# A nanobody against the strands and loops of Cas2

How does a binder cover an oily patch without stranding the charges around it? That is the chemical problem posed by this site on the CRISPR-associated endoribonuclease Cas2. Its strands display valine, leucine, isoleucine and tyrosine, while charged side chains, many of them acidic, lie alongside and in the adjoining loops.

The target sequence: MYIVLVYDVNVKRVDKVRKYLKKHLNWVQNSVLEGKVTKAELRRIKTKIKDIINPEEDSILIYKVRTPQYIERTEIGQTKGNKNKII

The starting nanobody: QVQLQESGGGLVQPGGSLRLSCAASGDFSSSFPVGWYRQAPGHQRELVAVKITERVTLYTESVKGRFTISRDNARKMVYLQMNSLKPEDTAVYYCNAHRWRSGGRPSYDSDYWGQGTQVTVSS

Here is the predicted structure of the unmutated complex.
Amino acid sequence: MYIVLVYDVNVKRVDKVRKYLKKHLNWVQNSVLEGKVTKAELRRIKTKIKDIINPEEDSILIYKVRTPQYIERTEIGQTKGNKNKII
Amino acid sequence: QVQLQESGGGLVQPGGSLRLSCAASGDFSSSFPVGWYRQAPGHQRELVAVKITERVTLYTESVKGRFTISRDNARKMVYLQMNSLKPEDTAVYYCNAHRWRSGGRPSYDSDYWGQGTQVTVSS
Repeated sequence: MYIVLVYDVNVKRVDKVRKYLKKHLNWVQNSVLEGKVTKAELRRIKTKIKDIINPEEDSILIYKVRTPQYIERTEIGQTKGNKNKII
Repeated sequence: QVQLQESGGGLVQPGGSLRLSCAASGDFSSSFPVGWYRQAPGHQRELVAVKITERVTLYTESVKGRFTISRDNARKMVYLQMNSLKPEDTAVYYCNAHRWRSGGRPSYDSDYWGQGTQVTVSS
């Protein structure tokens, strides 16, 4: 599967997040990375990010492109109050 | 509060075109991502197009080359130009905007949705 990931992470943690993500994804621009990942790799990325970030301050959006039909969006972190916008 | 209002839906023949508009009101900023989703009866809502940044845009494969998302920051408008419409494009189309907030702010919705506009492509 192909993903595009965008993040807004506090400066205290951003270098650790960026260094980890660059092991798995290609840099597109500031705060944006993309690339092909397996389902297992995506699970590991989500788990590692949850260990690094502070969900009160930090937020990460992952757009997952599923060929042939759908793009899904997932947010890790600051999603309180409205994370049920998926149908 | 931010409110989104879609317009421009309607009935169109296959091969035709429509332009959907999304007007923001309230304290909506020029924040990203902004995008369009659609939902046909009996189906889950699916992403159609999203501007993740000014430079990074995604389209679902079935609309690539036919649909174009654009944004007018001065007017706080998001558009979806839909060309070469097909019966499978029939759905309610929803505008969506995501608000980034770092630090301190009370927890409000991070996503804003319009009420939707119906697009019907008759066979």

Residues are numbered sequentially along each chain, without an antibody numbering scheme. All structures and outcomes here are computed, so each comparison rests on a prediction and none on an assay.

At the outset, the binder's L47, V50, I52 and L58 gather around target Y63, its W100 lies across target V6, D8, S59 and L61, and its D111 forms a salt bridge with target R73. Each trial mutates the running best, initially this design, and is compared with it.

## CDR2 and the target's strands

What does V56Y, in the binder's CDR2, do to the complex? The variant is predicted to bind more tightly and becomes the running best. The valine only grazes target V4, V28 and Q29. Tyrosine rests against target V4, V28, I71 and R73 and hydrogen-bonds to target E34. A ring tipped with a hydroxyl plausibly suits a spot where nonpolar surface ends in a carboxylate.

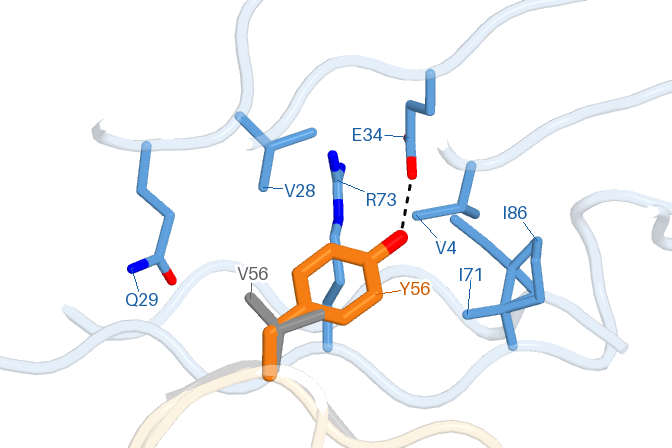
V56Y near target V4, V28, E34, I71 and R73, with the old side chain gray, the new one orange and target residues blue. Here and below, any dashes link polar atoms that lie close in one sampled model; the description keeps to bonds found in a majority of the models.

What about an aromatic ring further along CDR2, with L58F? Predicted binding is weaker, and the leucine stays. It nestles against target V4, Y63 and I71, whereas the phenylalanine variant cannot be placed reliably. The larger, rigid ring may fit this space poorly, though there is no trustworthy structure to confirm that.

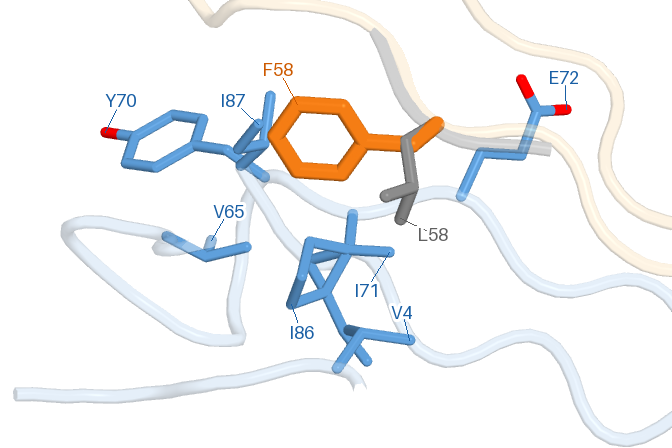
L58F with target V4, V65, Y70 and I71.

How does the binder respond to P33T in CDR1 together with R55S in CDR2? It is predicted to bind about as tightly as before, and neither mutation is kept. The proline lies against target L61 and Y63, while threonine only brushes Y63. The arginine's hydrogen bond to the backbone of target I76 gives way to a faint touch of serine on target Q29. Elsewhere, binder S110 gains a hydrogen bond to target E75, but binder D111 comes close to that same negative charge. Gains and losses may cancel.

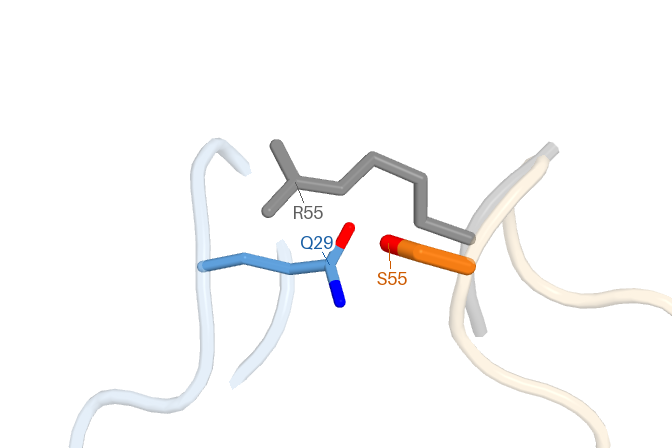
R55S beside target Q29.

Suppose two CDR2 side chains shrink at once, through V50A and Y56G? This variant is predicted to bind far more weakly and is dropped. In the running best, V50 meets target Y63, and Y56 spans the nonpolar patch and reaches target E34. Without them, no dependable pose emerges. Lost hydrophobic contact is a likely cause, but the trial cannot divide the blame.

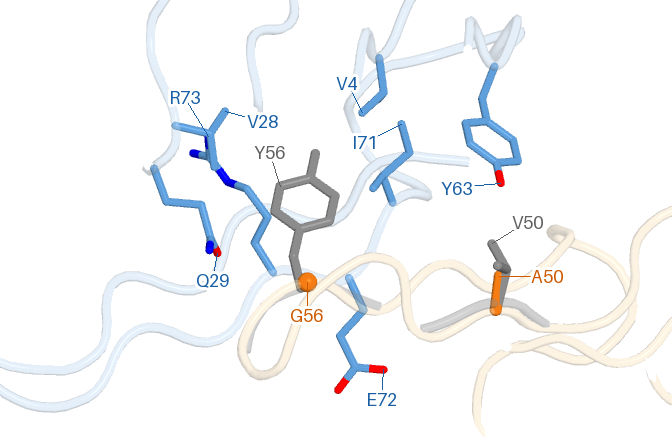
V50A and Y56G with target V4, V28, Y63, I71 and R73.

And if position 58 takes a smaller branched side chain, with L58V? Predicted binding is essentially unchanged, so the running best stands. Valine trades the leucine's contacts with target V4, Y63 and I71 for one with target V65. Binder T60 now meets target I71 and binder H98 meets target E75, although binder D111 again approaches that glutamate. The interface seems able to adjust around a smaller aliphatic residue.

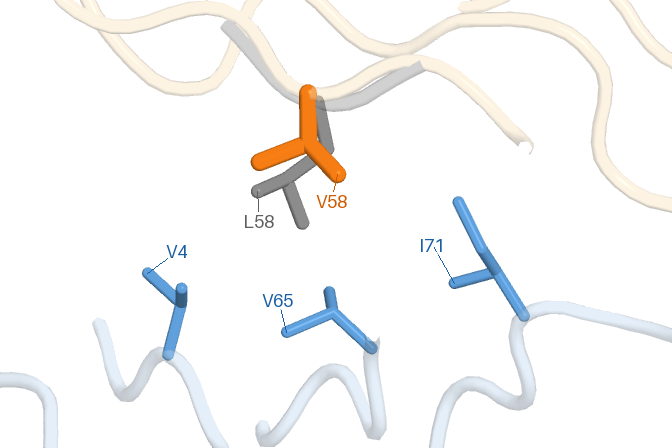
L58V with target V4, V65 and I71.

What happens with L58P at the same spot? The model expects far weaker binding, and the mutation is discarded. The leucine's fit against target V4, Y63 and I71 gives way to an uncertain pose. Since valine is tolerated, smaller size alone is an unlikely explanation. Proline also constrains the backbone and removes an amide hydrogen, which may distort this stretch of CDR2.

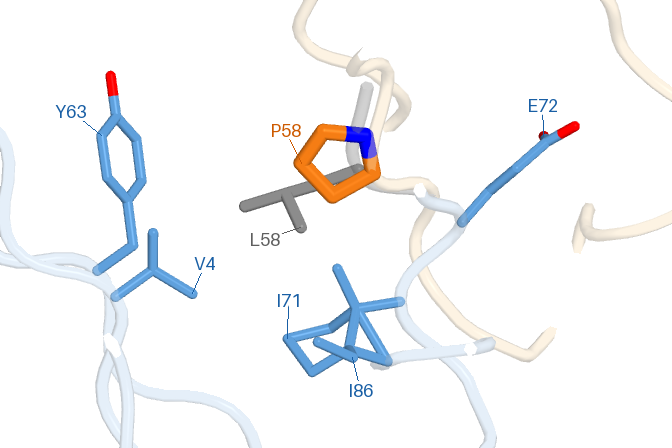
L58P with target V4, Y63 and I71.

Where does pairing I52S with Y59W, both in CDR2, leave the design? It is predicted to bind much more weakly, and the pair is set aside. Binder I52 normally sits against target V6 and Y63, and binder Y59 against target E72; the variant has no credible placement. Serine offers a short polar group to a hydrophobic surface, while tryptophan adds bulk. Either could be responsible.

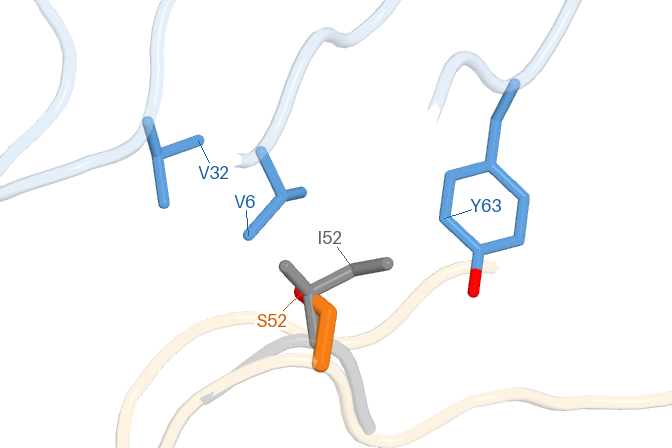
I52S with target V6, V32 and Y63.

## CDR3 and its neighbors

What follows from P33V in CDR1 combined with W100R in CDR3? The prediction is weaker binding, so the running best is unchanged. Valine makes only glancing contact with target L61 and Y63, where proline sits snugly. The tryptophan covers target V6, Y7, D8, S59 and L61, but arginine just lies against D8 and hydrogen-bonds to the Y7 backbone. The pose shifts, bringing hydrogen bonds from binder N96 to target R73 and from binder H98 to target E75. These apparently fail to repay the lost packing.

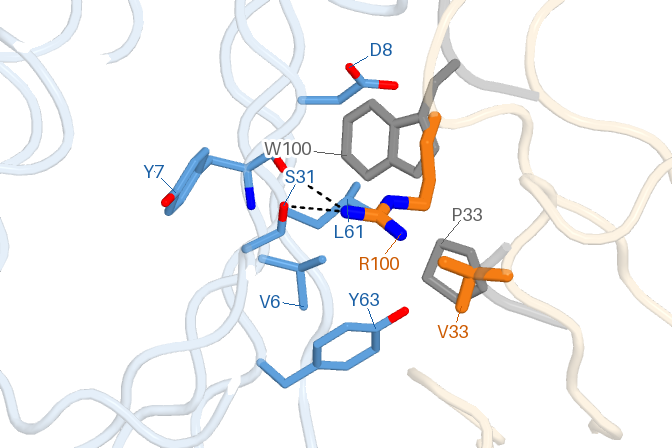
P33V and W100R with target V6, Y7, D8, L61 and Y63.

Does G103D, in the middle of CDR3, make a difference? The variant is predicted to bind more weakly and is not kept. Neither glycine nor aspartate has a lasting contact with the target, so contacts do not explain this. The loop may need glycine's flexibility, or an added negative charge may be unwelcome near the target's acidic residues.

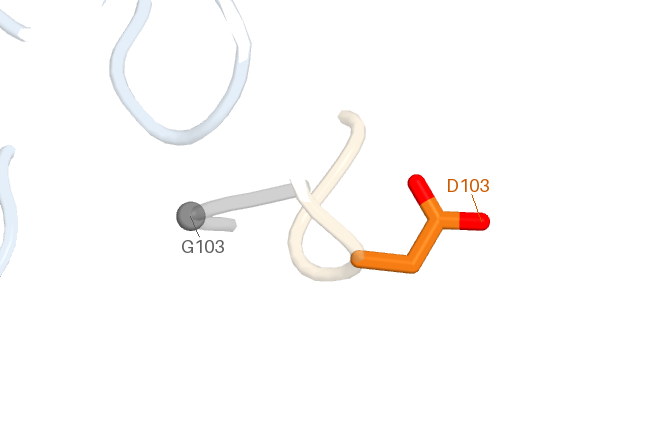
G103D, with no target residue close enough to be drawn.

How do Y56W in CDR2 and G104A in CDR3 fare together? Predicted binding becomes far weaker, and both are dropped. Binder G104 only skims target E56 and E57, while binder Y56 has its nonpolar contacts and its hydrogen bond to target E34. The variant's position on the target is unresolved. Tryptophan is bulkier and lacks the hydroxyl, and alanine restricts the loop, so either change might interfere.

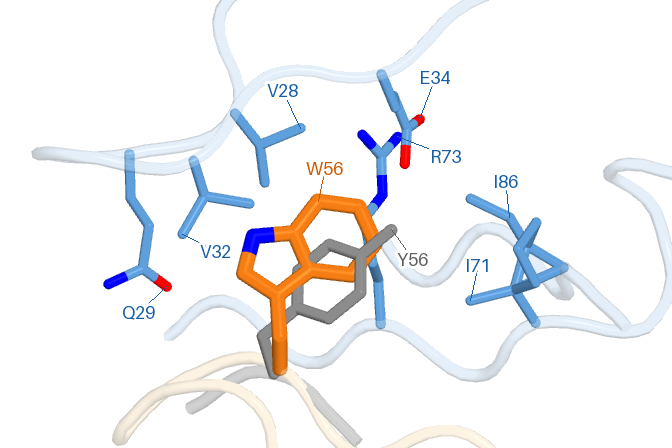
Y56W with target V28, V32, E34, I71 and R73.

What of I52D in CDR2, joined by R105K in CDR3? This binder is expected to hold the target far more weakly, and the running best remains. No convincing pose is found. R105K preserves the charge of a residue that scarcely reaches target E56, whereas I52D puts a carboxylate where isoleucine meets target V6 and Y63. The cost of burying that charge is the likelier cause, though it is not tested alone.

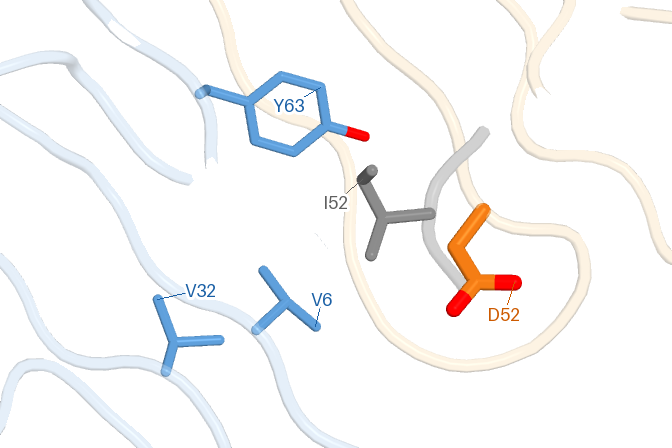
I52D with target V6, V32 and Y63.

What do two tyrosines in CDR3, H98Y and S110Y, bring? The design is predicted to bind more tightly, and both enter the running best. The histidine touches target L61; Y98 lies against target S59, L61 and E75 and hydrogen-bonds to E75. Y110 lightly brushes target Q78 and T79, where serine has no persistent contact. The pose also shifts: binder N96 hydrogen-bonds to target R73, and binder R101 meets target E57 and bonds through its backbone to target S59. The contacts suggest that Y98 matters more, but the pair shares the credit.

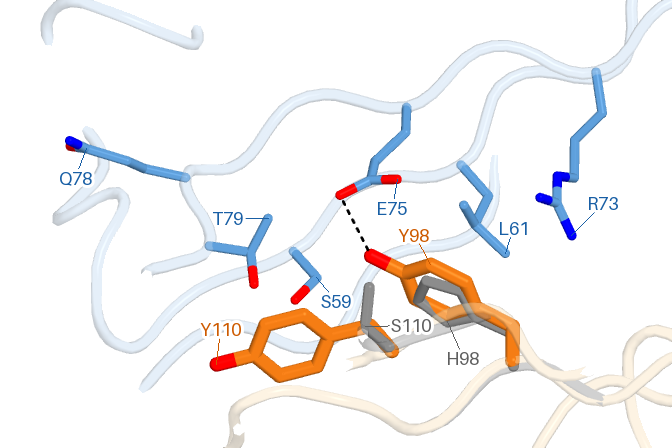
H98Y and S110Y with target S59, L61, E75, Q78 and T79.

What if the tyrosines at 56 and 98 give way to Y56K and Y98N? Much weaker binding is predicted, and the tyrosines stay. In the current pose, Y56 covers target V4, V28 and V32 and bonds to target E34, while Y98 bridges target L61 and E75. The variant cannot be positioned with confidence. Lysine and asparagine can both donate hydrogen bonds to glutamate, so the result suggests that polar partners alone cannot replace both rings.

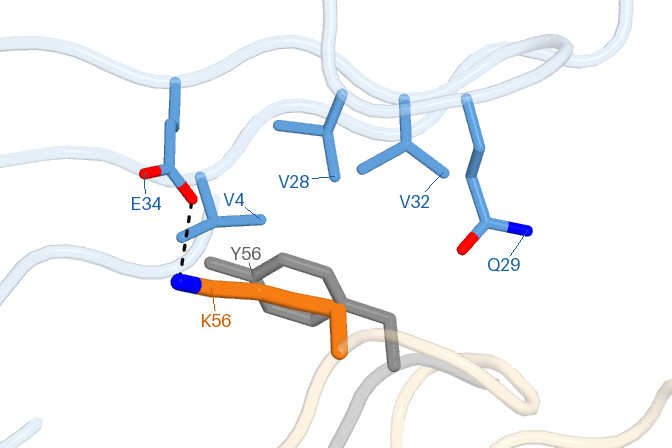
Y56K with target V4, V28, V32 and E34.

How does L58G in CDR2 combine with N96T at the base of CDR3? The pair is predicted to bind far more weakly and goes no further. Glycine removes the side chain that meets target V4 and Y63, and threonine replaces the asparagine bonded to target R73. With no reliable pose and both positions changed, the two losses cannot be separated.

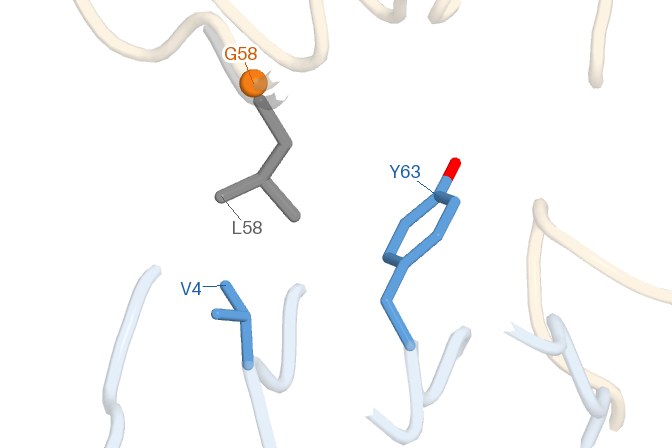
L58G with target V4 and Y63.

## CDR3 and the acidic edge

What comes of the adjacent CDR3 mutations W100R and R101N? The computed result is weaker binding, and neither is retained. The pose shifts, and R100 finds no stable partner in place of the tryptophan's broad contact. N101 lies against target E56 and E57 and bonds to the backbone of target E57 and D58, but gives up the arginine's salt bridge to target E75 and its bonds to target S59 and Q78. Binder Y98 also loses its hydrogen bond to E75. Lost packing and lost charge pairing may both contribute.

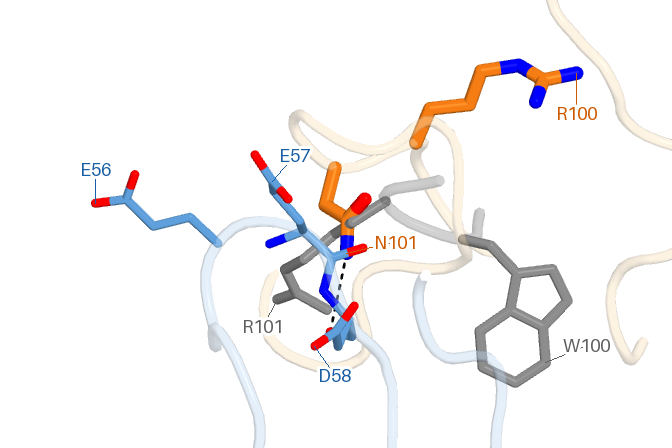
W100R and R101N with target E56, E57 and D58.

And how about R101K with S102R in the same loop? This variant is predicted to bind more tightly and takes over as the running best. K101 keeps the salt bridge to target E75 and the backbone bond to target S59. It leaves target G77 and Q78, runs along target E56, E57 and D58, and bonds to the backbone of target P55. R102 turns the serine's hydrogen bond with target D8 into a salt bridge, bonds to the backbone of target V9, and pairs backbone to backbone with target E57. Binder P33 loses contact with target L61. The two positive charges seem well matched to this acidic edge, though neither mutation is tested separately.

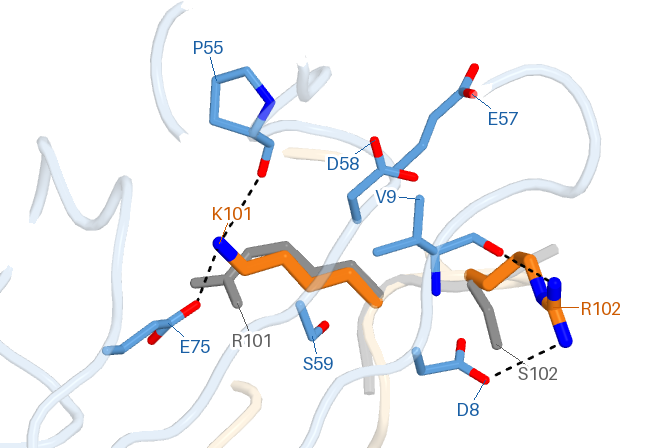
R101K and S102R with target D8, V9, P55, E57, S59 and E75.

What does W100R do on its own in this loop? It is predicted to bind far more weakly, so the tryptophan stays. Of the indole's contacts with target V6, Y7, D8, S59 and L61, arginine keeps only D8. As the pose shifts, binder Y56 stops resting against target E34, and binder K101 and R102 lose their backbone bonds to target S59 and E57. Binder P33 gains contact with target L61 and Y63, and binder Y98 bonds to target S59, evidently too little to compensate. All three W100R variants fare worse, which suggests that the broad ring anchors CDR3.

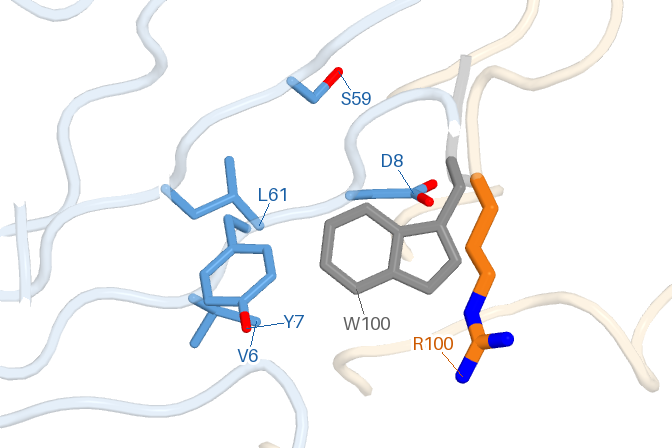
W100R with target V6, Y7, D8, S59 and L61.

## What this target wants

The best design overall carries V56Y, H98Y, R101K, S102R and S110Y. It is predicted to bind far more tightly than the starting nanobody, although confidence in its modelled interface is only moderate.

Its sequence: QVQLQESGGGLVQPGGSLRLSCAASGDFSSSFPVGWYRQAPGHQRELVAVKITERYTLYTESVKGRFTISRDNARKMVYLQMNSLKPEDTAVYYCNAYRWKRGGRPSYDYDYWGQGTQVTVSS

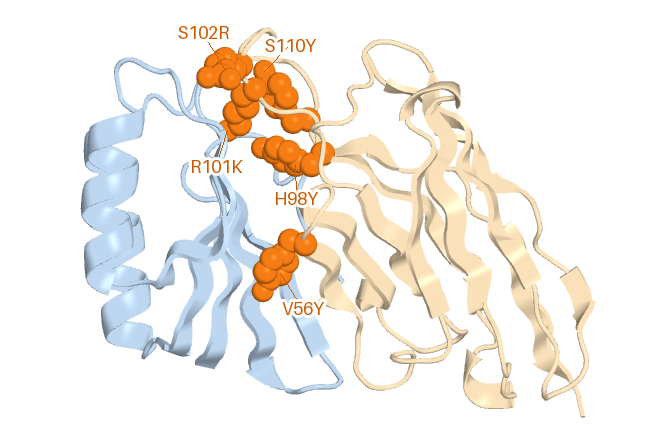
The whole final complex, with the target pale blue, the binder pale orange and side chains that differ from the start as orange spheres.

The predictions favor a hydrophobic center, with binder L47, V50, I52 and L58 around target Y63, V4 and V6. Position 58 accepts leucine or valine. Binder W100 supplies a broad aromatic surface over target V6 and L61. Tyrosines at binder 56 and 98 suit the borders, covering nonpolar surface while bonding to target E34 and E75. At the acidic edge, the predictions favor positive side chains at binder 101 and 102, paired with target E75 and D8. Binder T53 adds a polar link to target Q29, and binder N96 and D111 engage target R73.

They argue against phenylalanine or proline at binder 58, arginine at 100 and aspartate at 103. Less certainly, because these come only in pairs, they also discourage polar residues at 52, glycine at 58, and replacing either border tyrosine.